# Designing an antibody against a stress-response A/B barrel protein

The target is a stress-response A/B barrel domain-containing protein from Gammaproteobacteria.

Target sequence: MFHMLSCFNLKSGVTINDFQKALAILDAHLKDINMLYSTGNIGRRKRYRIMDTDDERSHEYFFVMTFSDLSQCDRSIEYVYSEEEPGYSIHRAVWTKVDNPIFICWEDI

Starting antibody Fv, numbered sequentially along each chain: VH: EVQLVESGGGLVQPGGSLRLSCAASGFKIIHFELHWVRQAPGKGLEWVASIDDLINSKSYADSVKGRFTISADTSKNTAYLQMNSLRAEDTAVYYCARARFVFSRGRSGSFEEVLDYWGQGTLVTVSS VL: DIQMTQSPSSLSASVGDRVTITCRASQSISNSLAWYQQKPGKAPKLLIYSASSLQSGVPSRFSGSRSGTDFTLTISSLQPEDFATYYCQQSYSSRYTFGQGTKVEIK

The predicted pose of the binder on its target:
């Protein structure tokens, strides 16, 4: 499987509940058209003892999207940036809510 | 095909009001940011205002804040710029533009809106 | 607001010349910079977005680059139809700002 971690903060005045609602719509749509395998739960960063060792990043929220393979991820990315509706607007509604996102991808061994 | 057609420009006295329209075709305005950008005679481009009706967001340049109001009627696929308390320095060609949502890659990524389609413009002249 | 300082204000060049226009941001804007071309009596046209991405339908002789807060538009081989004024614009802030413009005159 192929995975994409999203690390982000919310824009001023945006609640995590607002983000979750927008993300749920994106998740449901992409799964319906076979362009996403799953979306994990949103996590809030916890400074867990000495194990949270990253002093450089200030991202408060994290989640993972999982794709069946790299090909599914490629089709999904092409679709959401293609201006084709409803994917364009649904994707834009999620990412206009965040500041300074970082995306980290990996595939299962 | 994507088109934007501005209308409602003309001659107006200082302190007067005018409403500009931007009729869109080839796309639905609810899905895109719409922007007003103006250009005074012989001068450069100045961003004026934007609206994102999908998320109920509006932004204004300091030079027009409190005097201008951007709005949209999605049933008519048309955006508007209500201009009140007009001044001589508001004299310009007013362009309507559509923004496209993109991700800007780099050391610190960002989402941004880029003005990919523009109308022909409408002239507003503020003169005694 | 983020100030965009563009140079030169004008230039004159021959067909086939390499032309370079620069734009400096008053703060870091990452890659959130666009370049526009405006011909006399016409609306601006998007050339480059995200500092270096070529807009669809724009000739490959146009390119953009970034070094820190300095951005460059390059025309590798100037053509007669490239007579225009060029503007940079930052989209890092929701309050967009443009450079002052660079007028390119063809000999």
């Amino acid at each position: 499987m192929f995975h994409m971690l999203s690390c982000f903060n919310l824009k001023s005045g945006v609640t995590i509940n607002d983000f979750q609602k927008a993300l749920a719509i994106l998740d449901a749509h992409l799964k319906d058209i076979n362009m996403l395998y799953s979306t994990g739960n949103i996590g809030r960063r916890k400074r867990y003892r000495i194990m949270d060792t990253d002093d450089e990043r200030s991202h408060e929220y994290f989640f993972v999207m999982t794709f069946s393979d790299l090909s599914q991820c490629d089709r999904s990315i092409e679709y959401v940036y293609s201006e084709e509706e409803p994917g364009y607007s649904i994707h834009r509604a999620v990412w206009t809510k965040v500041d300074n996102p970082i995306f980290i991808c990996w595939e299962d061994i | 095909e994507v088109q934007l057609v501005e209308s409602g420009g003309g001659l107006v006295q200082p302190g007067g009001s005018l409403r500009l329209s931007c009729a869109a075709s080839g796309f639905k305005i609810i899905h895109f940011e719409l922007h007003w950008v103006r250009q005074a005679p012989g001068k450069g481009l100045e961003w004026v205002a934007s609206i994102d009706d999908l998320i109920n967001s509006k932004s204004y340049a300091d030079s027009v804040k409190g005097r201008f109001t951007i709005s949209a009627d999605t049933s008519k696929n048309t955006a508007y710029l209500q201009m009140n308390s007009l001044r001589a320095e508001d004299t310009a060609v007013y362009y309507c533009a559509r923004a496209r949502f993109v991700f800007s890659r780099g050391r610190s990524g960002s989402f941004e809106e880029v003005l990919d389609y523009w109308g022909q413009g409408t002239l507003v002249t503020v003169s005694s | 607001d983020i100030q965009m300082t563009q140079s030169p204000s004008s230039l004159s060049a021959s067909v086939g010349d390499r032309v370079t226009i620069t734009c400096r941001a008053s703060q870091s804007i990452s890659n959130s910079l666009a370049w526009y071309q405006q011909k006399p009596g016409k609306a601006p046209k998007l050339l480059i977005y995200s500092a270096s991405s070529l807009q669809s339908g724009v000739p490959s002789r146009f390119s953009g680059s970034r070094s820190g807060t300095d951005f460059t538009l390059t025309i590798s081989s100037l053509q007669p139809e490239d007579f225009a004024t060029y503007y940079c614009q930052q989209s890092y802030s929701s309050r967009y700002t443009f450079g002052q413009g660079t007028k390119v005159e063809i000999k």

Every structure and binding effect described here is a computational prediction, not a measurement.

## Around the target's helical face

Q: Heavy-chain Phe101, in CDR-H3, packs against target Tyr88, Arg92, Trp95 and Thr96, and makes a backbone hydrogen bond to Tyr88. Is F101Y an improvement over the starting design?

A: No, it is predicted to be a large step backward. The mutant cannot be placed on the target with confidence. The site may lack room for the added hydroxyl, or a partner for it.

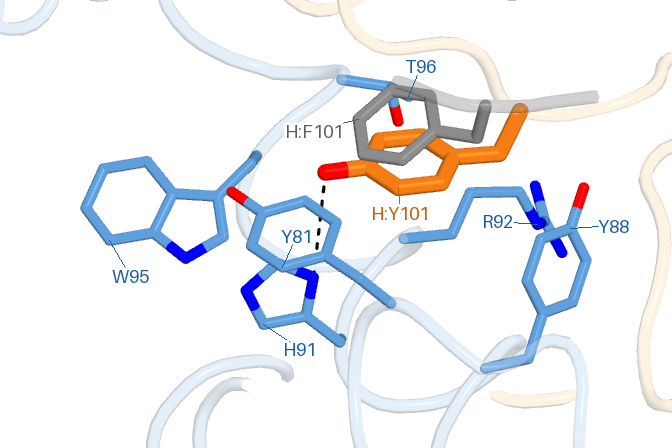
Heavy-chain F101Y near target Tyr88, Arg92, Trp95 and Thr96, with the old side chain gray, the new one orange and target residues blue. The close-ups each come from a single predicted structure, whose polar contacts are dashed; a bond that most other predictions lack is treated as absent in the text.

Q: Heavy-chain Leu54, in CDR-H2, rests on target Ser89 and Ala93, and heavy-chain Phe111, in CDR-H3, on target Trp95, Pro101 and Phe103. What would you expect from L54F/F111W?

A: Expect much weaker binding. No reliable docked arrangement emerges. Both mutations add bulk, so crowding is plausible, though either could be responsible.

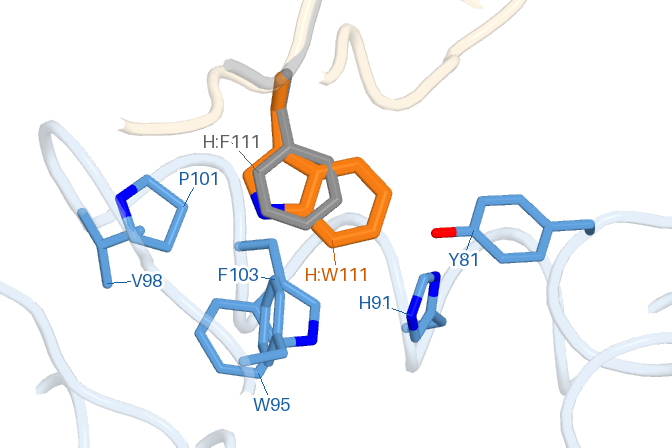
Heavy-chain F111W among target Trp95, Pro101 and Phe103.

Q: Heavy-chain His31, in CDR-H1, touches target Glu85 and Ser89, hydrogen-bonds to Ser89 and makes a backbone hydrogen bond to Arg92. Would H31Q make the binder better?

A: Probably not; predicted binding looks unchanged. Glutamine keeps only the Ser89 contacts, while heavy-chain Phe111 gains packing on target Tyr81 and His91. Another polar side chain seems to serve here, but the starting design remains the parent, the best design so far.

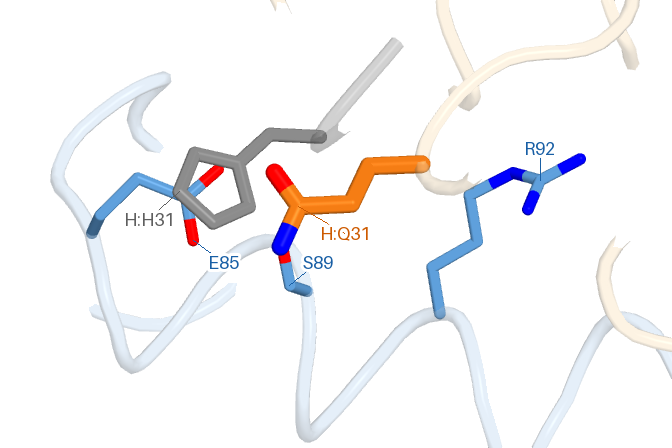
Heavy-chain H31Q near target Glu85, Ser89 and Arg92.

Q: Heavy-chain Ile55, in CDR-H2, only grazes target Thr96. Would the I55T mutant outcompete the parent?

A: Yes, it is predicted to, and it becomes the parent. Threonine also just brushes Thr96, so the contacts do not explain the gain. A smaller, more polar residue may suit this edge of the interface.

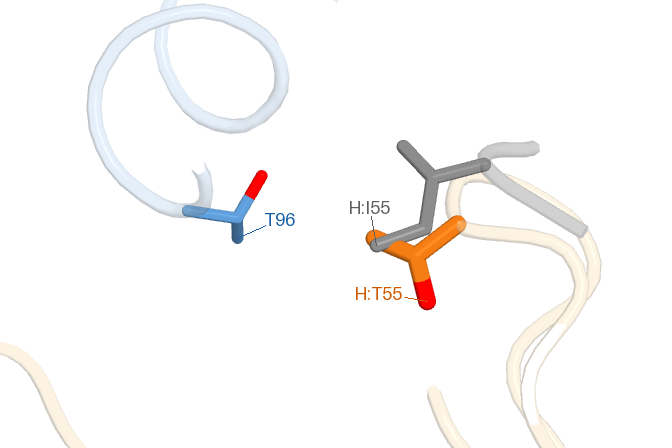
Heavy-chain I55T beside target Thr96.

## CDR-H3 beside the target strand

Q: Heavy-chain Arg107 lightly touches target Ile102, and heavy-chain Gly109 shares a backbone-to-backbone hydrogen bond with target Pro101. Verdict on R107Q/G109A?

A: Detrimental, as modelled. Gln107 has no lasting contact, and Ala109 packs on target Phe103 without the backbone bond. Heavy-chain Phe32 and Leu54 also lose packing on target Glu83 and Arg92, respectively, although heavy-chain Arg100 gains a salt bridge to Glu83. The binder may sit differently, but neither mutation can be singled out.

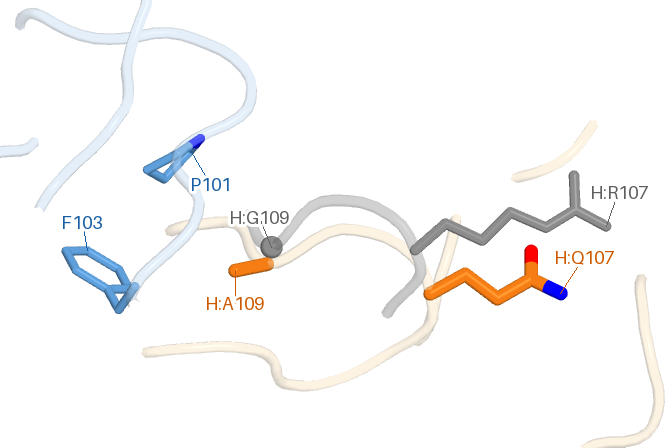
Heavy-chain R107Q/G109A with target Pro101 and Phe103.

Q: The parent still has heavy-chain Gly109 bonded to target Pro101. How does G109P alter recognition?

A: Predicted recognition improves, and this mutant becomes the parent. Proline has no amide hydrogen to donate, and the bond gives way to packing on target Ile102. That nonpolar contact, perhaps with a stiffer loop, seems to outweigh the loss.

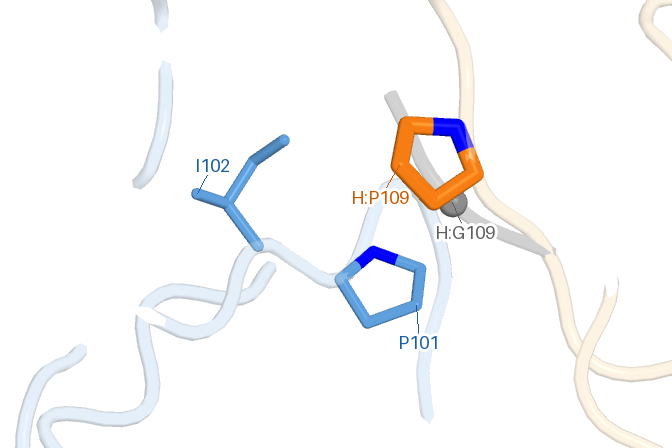
Heavy-chain G109P beside target Pro101 and Ile102.

## CDR-H1 and the flanks of CDR-H3

Q: Heavy-chain Phe32, in CDR-H1, packs on target Tyr88, while heavy-chain Lys58 in CDR-H2 and Leu115 in CDR-H3 make no regular target contact. Is F32Y/K58I/L115M an improvement?

A: Yes, a predicted improvement, and all three mutations carry forward. Tyr32 keeps the packing and adds a hydrogen bond to target Glu83, and heavy-chain Thr55 settles against target Thr96. Ile58 and Met115 stay off the target. The new hydroxyl is an appealing explanation, but it is not tested alone.

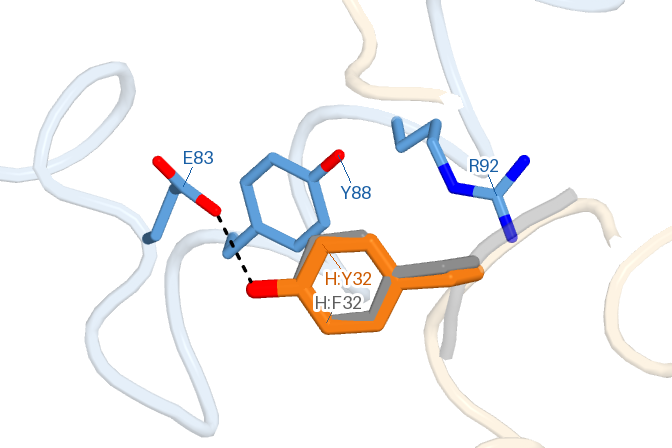
Heavy-chain F32Y near target Glu83, Tyr88 and Arg92.

Q: Heavy-chain Ser110, in CDR-H3, makes glancing contact with target Pro101. What would you expect from S110L?

A: Expect much weaker binding. Leucine finds no stable partner. Heavy-chain His31 loses its packing on target Glu85 and its bond to Ser89, and heavy-chain Tyr32 loses its bond to target Glu83. New contacts with target Tyr88, Thr96 and Lys97 do not compensate. The larger side chain may reshape the loop and shift the whole binder.

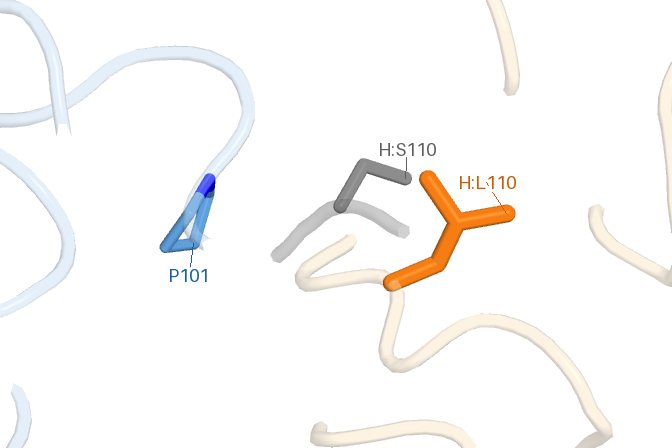
Heavy-chain S110L near target Pro101.

Q: In CDR-H3, heavy-chain Phe103 packs on target Tyr81 and Phe103, and heavy-chain Asp116 lies close to the likewise negative target Glu83. Would F103L/D116P make the binder better?

A: Probably, yes: predicted binding improves, and both mutations join the parent. Leu103 keeps only the contact with target Phe103, and Pro116 stays clear of the target. Heavy-chain Tyr32 now bonds to the backbone of target Glu83, and heavy-chain Leu54 leaves target Ser89. Relief of charge repulsion is a likely contributor, though the two mutations are not separated.

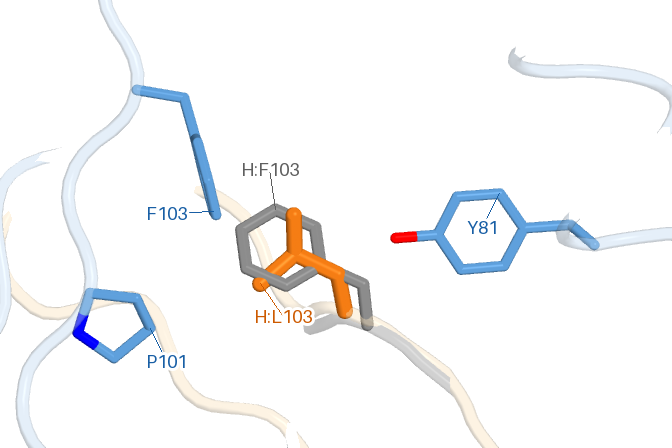
Heavy-chain F103L near target Tyr81, Pro101 and Phe103.

Q: Heavy-chain Ser104, in CDR-H3, has no consistent target contact. Would the S104V mutant outcompete the parent?

A: Plausibly not; they are evenly matched in the prediction, so the parent stays. Valine does not engage the target either, which may explain the indifference. Heavy-chain Tyr32 gains a bond to target Glu85 and heavy-chain Tyr117 packs on target Glu83, without apparent benefit.

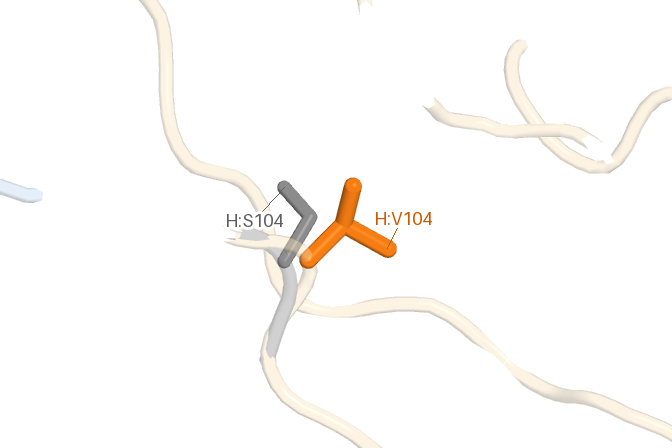
Heavy-chain S104V, with no target residue near enough to draw.

## The backbone and charges of CDR-H3

Q: Heavy-chain Pro109 lies against target Ile102. Verdict on the reversion P109G?

A: Detrimental to predicted binding. Glycine regains the backbone bond to target Pro101 but gives up Ile102. Proline's packing or rigidity again appears to be worth more.

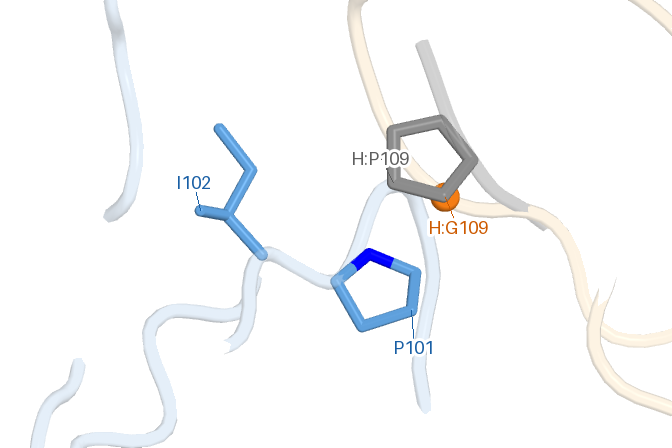
Heavy-chain P109G beside target Pro101 and Ile102.

Q: Heavy-chain Leu103 packs on target Phe103, and heavy-chain Glu113 forms a salt bridge with target Arg92. How does L103V/E113P alter recognition?

A: Predicted recognition worsens sharply. Val103 packs on target Tyr81 instead, and Pro113 makes no sustained contact. A salt bridge gained between heavy-chain Arg100 and target Glu83 does not rescue the mutant. The lost charge pair is a likely cost, but altered packing or loop shape could also matter.

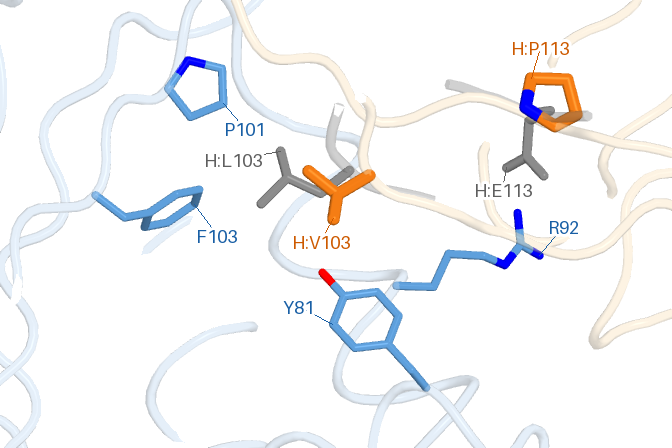
Heavy-chain L103V/E113P with target Tyr81, Arg92, Pro101 and Phe103.

Q: Heavy-chain Arg107 now forms a salt bridge with target Glu56 while lying near the positive target Arg57. Is R107Y an improvement?

A: No, it is predicted to be on par, and arginine stays. Tyrosine only skims target Ile102. Attraction and repulsion disappear together and may roughly cancel.

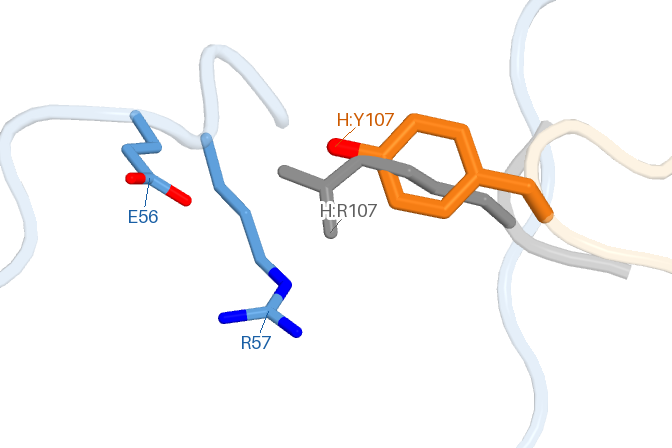
Heavy-chain R107Y near target Glu56 and Arg57.

Q: Heavy-chain Arg98, at the base of CDR-H3, forms a salt bridge with target Glu83. What would you expect from R98F?

A: Expect far weaker binding. Phenylalanine makes no persistent target contact. Heavy-chain Arg100 picks up a salt bridge to Glu83, heavy-chain Tyr32 moves its bond to that residue's side chain, and heavy-chain Leu103 reaches target Tyr81. None of this makes up the loss, suggesting that the positive charge matters specifically at position 98.

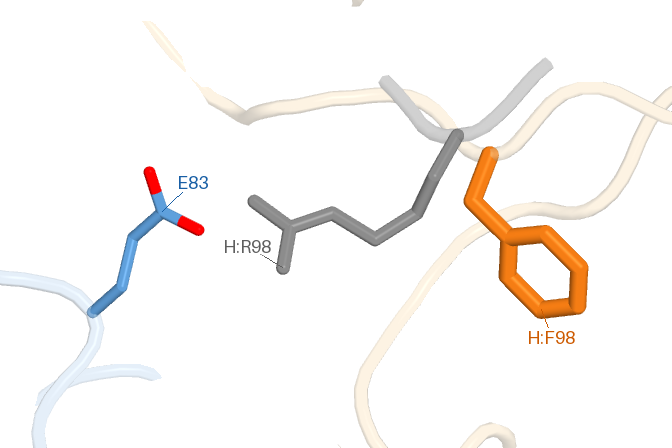
Heavy-chain R98F near target Glu83.

## What the target wants

The best design carries heavy-chain F32Y/I55T/K58I/F103L/G109P/L115M/D116P and no light-chain mutations. It is predicted to bind far better than the starting design, with a confidently modelled interface.

Final sequence: VH: EVQLVESGGGLVQPGGSLRLSCAASGFKIIHYELHWVRQAPGKGLEWVASIDDLTNSISYADSVKGRFTISADTSKNTAYLQMNSLRAEDTAVYYCARARFVLSRGRSPSFEEVMPYWGQGTLVTVSS VL: DIQMTQSPSSLSASVGDRVTITCRASQSISNSLAWYQQKPGKAPKLLIYSASSLQSGVPSRFSGSRSGTDFTLTISSLQPEDFATYYCQQSYSSRYTFGQGTKVEIK

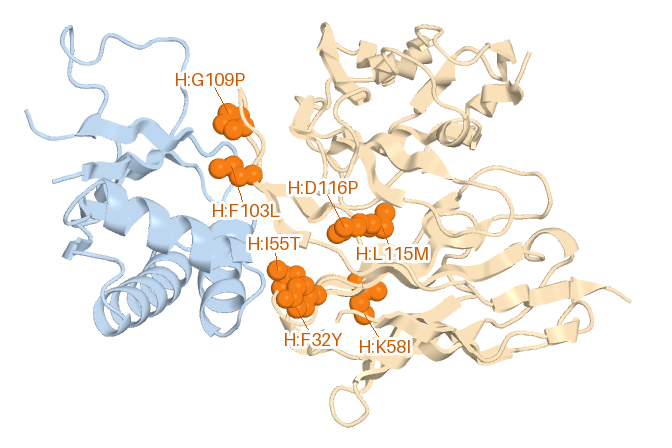
The final complex, with the target pale blue, the binder pale orange and the mutated side chains as orange spheres.

The predictions favor a nonpolar heavy-chain core: Phe101 against the target helix from Tyr88 to Thr96, Phe111 against target Trp95, Val98, Pro101 and Phe103, and Pro109 on target Ile102. Leucine is accommodated at heavy-chain 103.

Around that core, they favor complementary charges. Target Glu83 takes heavy-chain Arg98, a hydrogen bond from Tyr32 and, probably, no acid at 116. Target Arg92 pairs with heavy-chain Asp52 and Glu113. At the rim, threonine is preferred to isoleucine at heavy-chain 55, while positions 31, 104 and 107 each tolerate the single mutation tried.

On the heavy chain, the predictions argue against a hydroxyl on Phe101, leucine at 110, glycine at 109 and phenylalanine in place of Arg98. Enlarging 54 and 111 together, or combining valine at 103 with proline at 113, also looks costly.